Student: This site is mostly helical and lined with leucine, valine and isoleucine, with charged groups scattered among them. How can a binder cover so much greasy surface while accommodating the charges? The target is a protein from Rotaria sp. Silwood1, annotated as vacuolar sorting protein 39/transforming growth factor beta receptor-associated domain-containing protein.

The target sequence, possibly a single domain: MVQSLVQNRLVLKLVRDLLTIVETALLKVYLIDHNNTLANALLRNQDNCCLPTEVEKELMKHHRRQELVSFYEKQNRHSEALEVIKNTDSLSTRQNILNYLSKLDNNQLPLIFKYIKPMIKSALEETKNENILHDNARCKSLWKNVKQC

The starting minibinder, 93 residues long: SLFAFGGLDKEELQEQIDELKRMLEEDEDLTEEEKEKLQKIIMLLALIIEFMKLWKKFEKIDNDDDDDDDDKKEEIKQELEQYRRIIKQIANQ

The two are predicted to dock like this:
């Protein structure tokens, strides 16, 4: 027995399953070919059907750390994103960490505090020895936001 | 490279395609809309089979061999991009 609604759901399921397979394969090919432009275009497409577990594996395999941070951020896996940032020399700047933390809402206060506390401690030590106002002002602003909560 | 096609059986897919083709030919009560959707399903199943063949070619290349397989990699990339376009066209009619 074939009904119009059953046929519509089957077509949509097959389209999604095929796009998942094809787009995940495309990502693998783009990364093997070192085609960063096409790999990033595919990953930034909000409608991409790439299988998330395979995306994570491929980005780790090819050492694509910035893309892995963006992937975790989109999935609200902020602890994992911050660990990648912290452990990657090119990404672990105070500015980069502060920029990421400034995007988080009040549900993430423990995570924000975990990463801001060492920065505040370091900024206080620098103030005693030197006057480094740019990063210190931004750290103080975030700290005031944390304390209001 | 462990992309999961291991659960798909090409012969079972072909059996399903053949059964759907028989329904198109034999079921007199199908509306034109229902016939069109069955044809889309048949086409999508056939694309799965063609993709399984393409993926086997890719797995031979995916062993990190940088020899003279660059032309084959480009061919596989172009076919994957074509499949992506066809699948999206079927979804949009």
């Amino acid at each position: 027995m074939v009904q119009s609604l059953v046929q519509n759901r089957l077509v949509l399921k097959l389209v999604r399953d095929l796009l998942t397979i094809v787009e995940t394969a495309l990502l693998k090919v783009y990364l093997i070919d070192h085609n960063n432009t096409l790999a990033n275009a595919l990953l930034r497409n909000q409608d991409n059907c790439c299988l998330p577990t395979e995306v994570e594996k491929e980005l780790m395999k090819h050492h694509r750390r910035q893309e892995l941070v963006s992937f975790y951020e989109k999935q609200n896996r902020h602890s994992e994103a911050l660990e990648v940032i912290k452990n990657t020399d090119s990404l672990s700047t105070r500015q980069n960490i502060l920029n990421y933390l400034s995007k988080l809402d009040n549900n993430q206060l423990p995570l924000i505090f975990k990463y801001i506390k060492p920065m505040i401690k370091s900024a206080l030590e620098e103030t005693k020895n030197e006057n480094i106002l740019h990063d210190n002002a931004r750290c103080k602003s975030l700290w005031k936001n944390v304390k209001q909560c | 490279s462990l992309f999961a096609f291991g659960g798909l059986d090409k012969e079972e897919l072909q059996e399903q395609i053949d059964e759907l083709k028989r329904m198109l030919e034999e079921d007199e009560d199908l509306t034109e809309e229902e016939k069109e959707k069955l044809q889309k399903i048949i086409m999508l199943l056939a694309l799965i089979i063609e993709f399984m063949k393409l993926w086997k070619k890719f797995e031979k290349i995916d062993n990190d061999d940088d020899d003279d397989d660059d032309d084959k990699k480009e061919e596989i990339k172009q076919e994957l991009e074509q499949y992506r376009r066809i699948i999206k066209q079927i979804a949009n009619q």

Tutor: The starting design lays its second and third helices against the site, with help from its N-terminal loop. All structures and effects here are computed predictions, so real binding may differ. We compare each mutant with the incumbent, the best design so far.

Student: How does the binder's aspartate 62 to lysine rank against the starting design?

Tutor: Above it, in predicted binding. Both side chains sit in a loop and only graze target Ile32. Elsewhere, binder Tyr83 gains contact with target Val22 and binder Lys88 forms a salt bridge with target Glu23, while binder Phe3 and Leu44 leave target Ile21 and Leu18, respectively. These shifts offer no clear explanation. Lys62 is carried forward in the new incumbent.

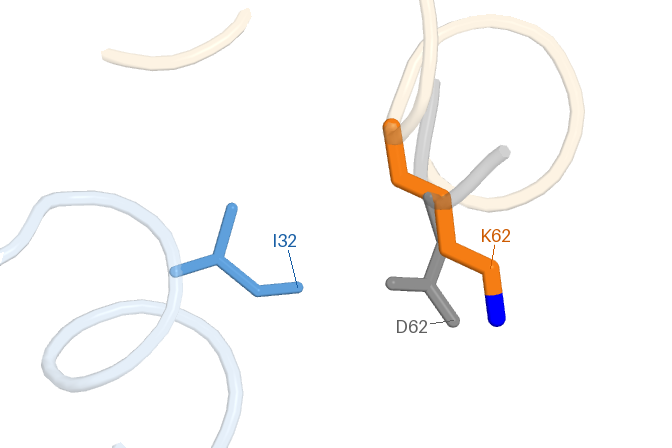
Aspartate 62 to lysine near target Ile32, with the old side chain gray, the new one orange and target residues blue. Each close-up shows one of several predicted models, with close polar atoms joined by dashes; a bond that most other predictions lack is treated as absent in the text.

Student: Does arginine 84 to phenylalanine impair binding?

Tutor: Yes, severely, in the prediction. On the binder's third helix, Arg84 lies against target Glu23 and Leu26 and forms a salt bridge with that glutamate. The mutant has no reliable bound arrangement. A ring could plausibly cover the leucine, but it cannot balance the charge.

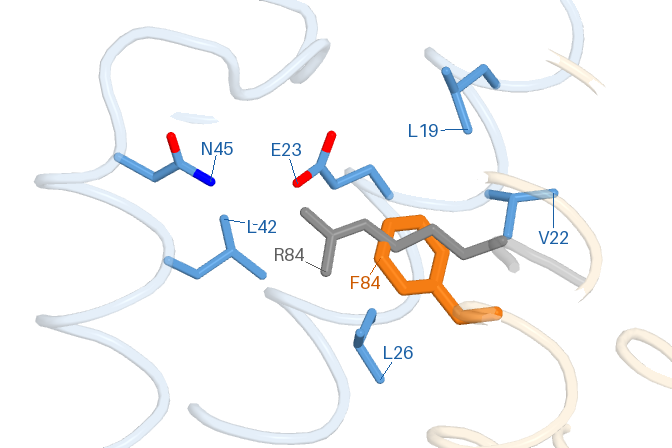
Arginine 84 to phenylalanine, with target Val22, Glu23 and Leu26.

Student: True or false: glutamate 81 to alanine boosts affinity.

Tutor: False; predicted affinity falls sharply. Binder Glu81, on the same helix, rests on target Leu26 and hydrogen-bonds to target Tyr30. Alanine hardly reaches the leucine and cannot make that bond, and binder Tyr83 also leaves target Val22. Both length and a polar tip may matter.

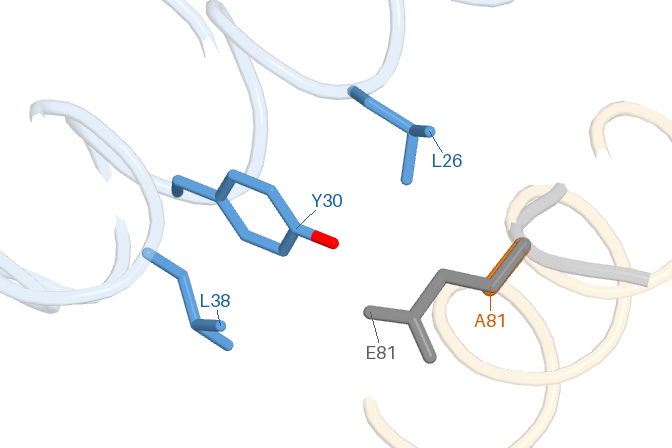
Glutamate 81 to alanine, with target Leu26, Tyr30 and Leu38.

Student: Is leucine 2 to tyrosine a gain-of-affinity replacement?

Tutor: No, it reduces predicted affinity. In the incumbent's N-terminal loop, Leu2 touches target Ile21 and Thr24. Tyrosine keeps only the isoleucine contact, perhaps because a flat ring fits this patch less well.

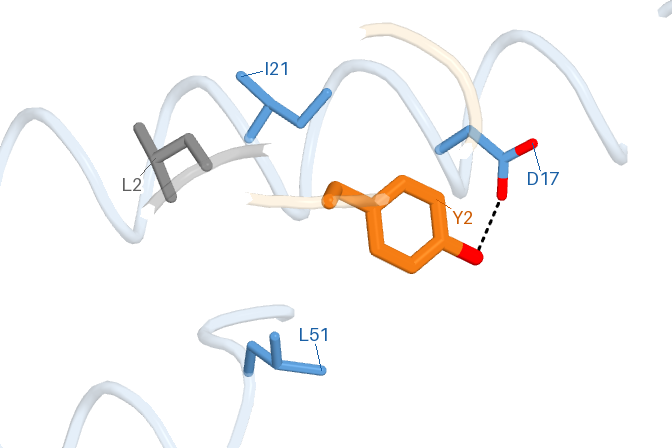
Leucine 2 to tyrosine near target Asp17 and Ile21, with the old binder overlaid on the new pose.

Student: What is the expected effect of phenylalanine 5 to leucine?

Tutor: Essentially none. Binder Phe5, in that same loop, lies against target Asp17, Leu18 and Ile21, whereas leucine finds no lasting contact. Binder Phe3 moves onto target Ile21 as binder Leu2 leaves it, so the loop may compensate by rearranging. The incumbent keeps Phe5.

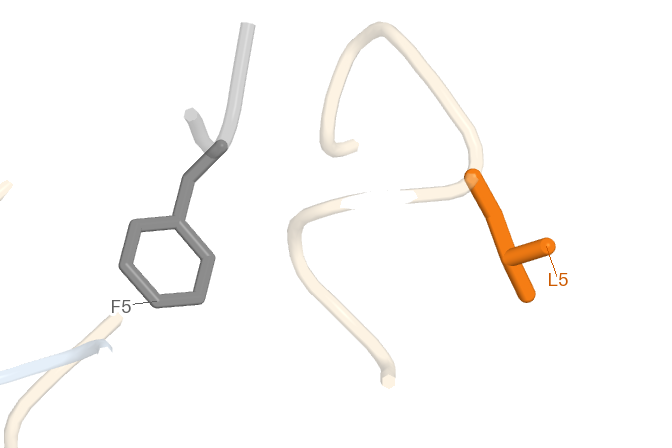
Phenylalanine 5 to leucine, with the old binder overlaid on the new pose and no target residue near enough to draw.

Student: Where does tryptophan 55 to phenylalanine rank against the incumbent?

Tutor: Far below it, by prediction. Trp55, on the binder's second helix, spans target Ala25, Lys28 and Val29. The smaller ring touches target Ile21 and Ala25 instead. Binder Leu44 and Phe51 gain target Leu18, but Phe51 loses target Ala25, binder Leu2 loses target Ile21, and the salt bridge from binder Lys77 to target Asp33 breaks. The broad indole seems to keep the surrounding interface in register.

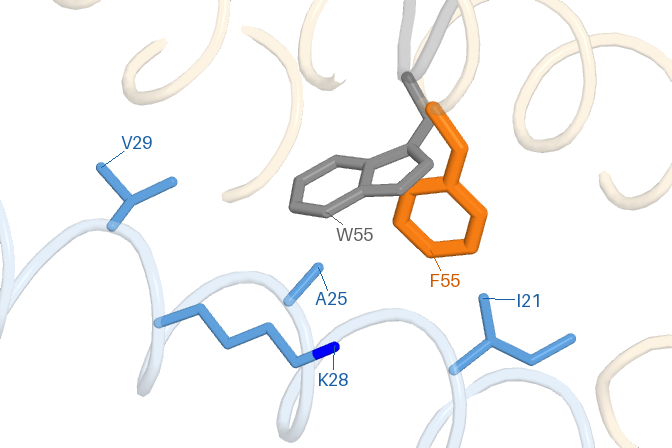
Tryptophan 55 to phenylalanine, with target Ile21, Ala25, Lys28 and Val29.

Student: Does leucine 2 to lysine weaken binding?

Tutor: Yes, binding is predicted to suffer. Lysine gives up leucine's hold on target Ile21 and Thr24 and settles nowhere else on the target. Binder Phe3 picks up target Ile21 and Lys28, and binder Glu34 reaches target Val6, while binder Tyr83 loses target Val22. Together with the tyrosine mutant, this suggests that a compact hydrophobic side chain suits position 2.

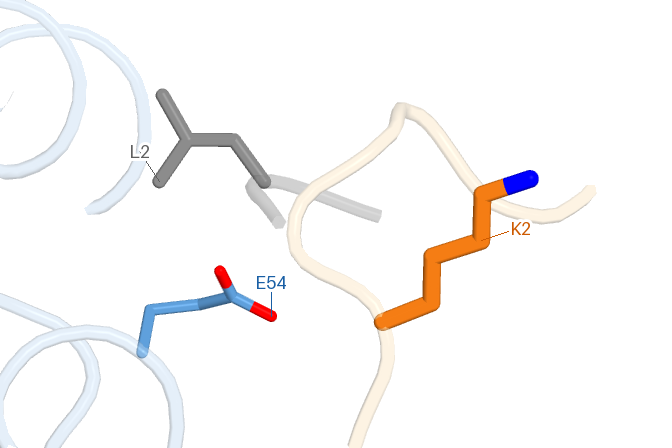
Leucine 2 to lysine near target Glu54, with the old binder overlaid on the new pose.

Student: True or false: leucine 80 to arginine raises affinity.

Tutor: False; computed affinity drops steeply. Leu80, on the binder's third helix, nestles against target Ala25 and Leu26. With arginine, no dependable complex emerges, probably because a long, charged side chain is costly to bury against these nonpolar residues.

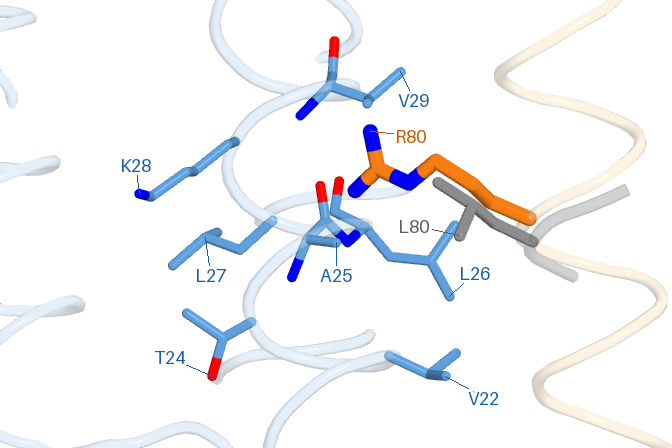
Leucine 80 to arginine around target Ala25, Leu26 and Val29, with the mutant overlaid on the incumbent's pose.

Student: Does isoleucine 87 to glutamine bring a gain in affinity?

Tutor: No, a large predicted loss. Further along that helix, binder Ile87 fits among target Val15, Leu18 and Leu19. The mutant's placement on the target is uncertain. Glutamine's amide would presumably shed water without finding hydrogen-bond partners among those side chains.

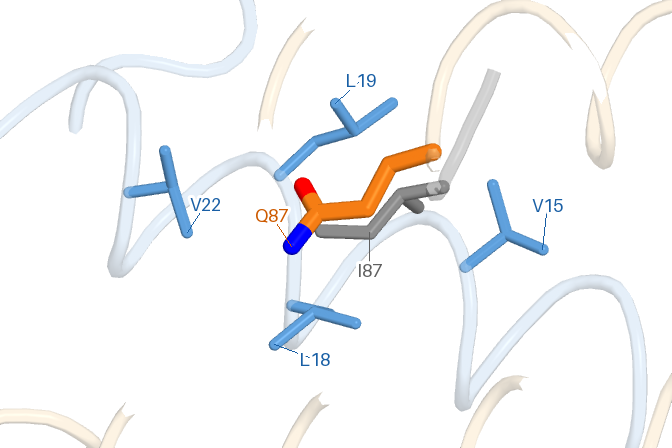
Isoleucine 87 to glutamine, with target Val15, Leu18, Leu19 and Val22.

Student: In short, what should leucine 44 to arginine do?

Tutor: It is expected to diminish binding greatly. Leu44, on the binder's second helix, covers target Leu14 and Val15. Arginine leaves no trustworthy docking arrangement, and both its size and its charge could be at odds with this greasy patch.

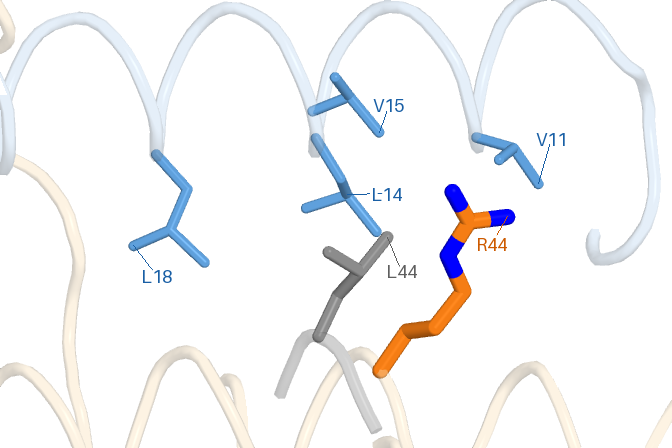
Leucine 44 to arginine around target Val11, Leu14, Val15 and Leu18, with the mutant overlaid on the incumbent's pose.

Student: How does phenylalanine 5 to lysine compare with the incumbent?

Tutor: It ranks far below in modelled binding. The ring's contacts with target Asp17, Leu18 and Ile21 vanish with nothing stable in their place, and binder Tyr83 leaves target Val22. Leucine also lost the ring's contacts at no apparent cost, so their loss alone cannot explain this. Perhaps the loop needs a hydrophobic residue here to arrange itself.

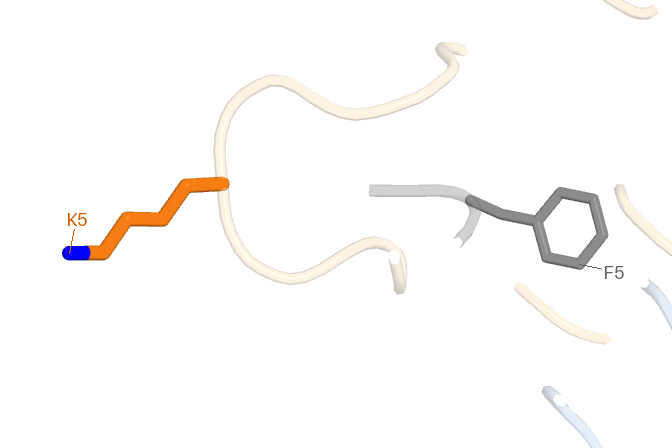
Phenylalanine 5 to lysine, with the old binder overlaid on the new pose and no target residue within drawing range.

Student: Is binding impaired by arginine 84 to asparagine?

Tutor: Yes, the predicted damage is large, and no convincing complex forms. Asparagine is polar but short and neutral, ill-equipped to reproduce arginine's salt bridge to target Glu23 or its contact with target Leu26. With phenylalanine faring badly too, I infer that this position needs reach and positive charge.

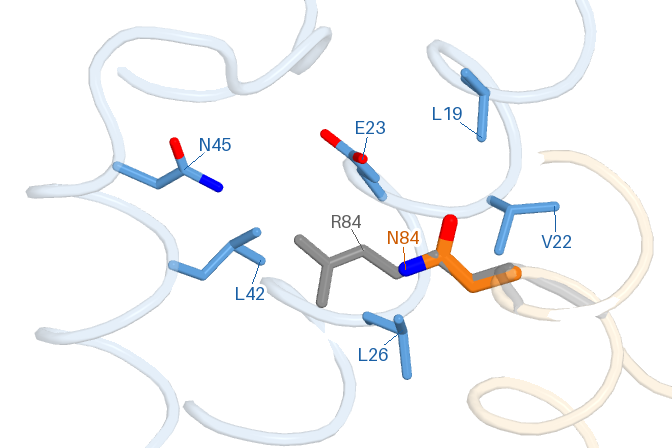
Arginine 84 to asparagine, with target Val22, Glu23 and Leu26.

Student: True or false: alanine 91 to valine increases affinity.

Tutor: False; modelled affinity goes far down. Near the end of the binder's third helix, either residue touches target Val15. However, binder Leu2 loses target Ile21 and binder Tyr83 loses target Val22. The local contact doesn't explain the drop, though valine's extra bulk may nudge the helix, and its branching is less favorable in helices.

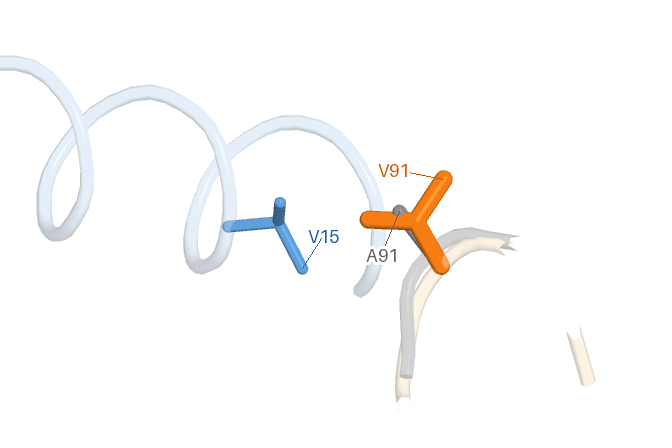
Alanine 91 to valine, with target Val15.

Student: Would leucine 44 to tyrosine count as a gain in affinity?

Tutor: No, it greatly reduces predicted affinity. Where leucine sits against target Leu14 and Val15, tyrosine yields no credible bound structure. It is uncharged, so arginine's charge is unlikely to be the whole story. Both replacements are larger and polar-tipped, which suggests a snug, nonpolar space.

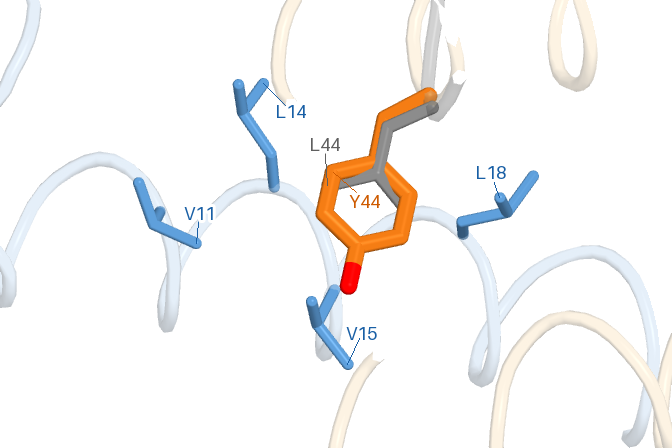
Leucine 44 to tyrosine, with target Val11, Leu14, Val15 and Leu18.

Student: What effect is expected from isoleucine 48 to leucine?

Tutor: It is expected to enhance binding. Both isomers, on the binder's second helix, contact target Leu18. In the mutant, binder Leu44 also reaches that leucine, and binder Glu34 meets target Gln7. Moving the branch away from the backbone may let the helix settle more closely. This mutant becomes the incumbent.

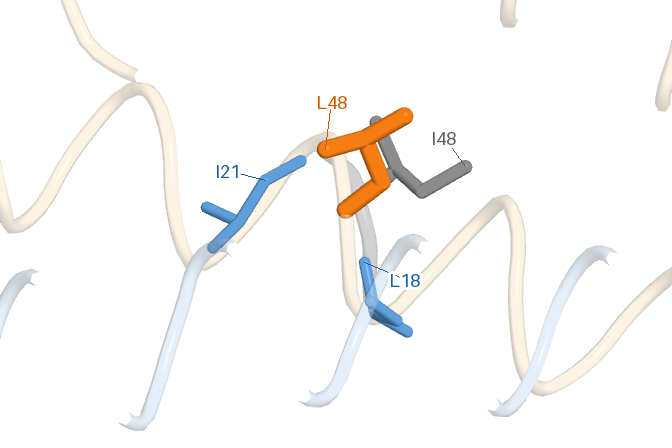
Isoleucine 48 to leucine, with target Leu18 and Ile21.

Student: Which design is best overall?

Tutor: The one combining aspartate 62 to lysine with isoleucine 48 to leucine. Its predicted binding is far better than the starting design's, and its interface is modelled with confidence.

Its sequence: SLFAFGGLDKEELQEQIDELKRMLEEDEDLTEEEKEKLQKIIMLLALLIEFMKLWKKFEKIKNDDDDDDDDKKEEIKQELEQYRRIIKQIANQ

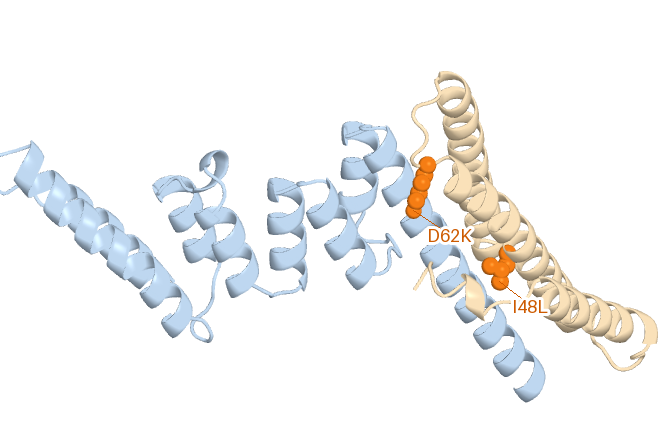
The final complex, with the target pale blue, the binder pale orange and the side chains at replaced positions 48 and 62 as orange spheres.

Student: So what does this target want from a binder?

Tutor: The predictions favor closely fitted hydrophobic side chains along the target's stripe from Leu14 to Val29. On the binder, that means leucine at 44, 48 and 80, isoleucine at 87, the broad tryptophan at 55 and a small alanine at 91. Binder Ile41, Leu45, Phe51 and Phe58 extend this surface, though their importance is untested.

Beside the stripe, they favor long side chains with matching polar tips: binder Arg84 for target Glu23, and binder Glu81 for target Tyr30. In the binder's loops, leucine is preferred at 2, either phenylalanine or leucine serves at 5, and lysine is favored over aspartate at 62 for reasons that remain unclear.

They argue against charged or polar groups on the greasy stripe, lysine at binder positions 2 and 5, extra bulk at 44 or 91, a smaller ring at 55, and removing the polar partners at 81 and 84.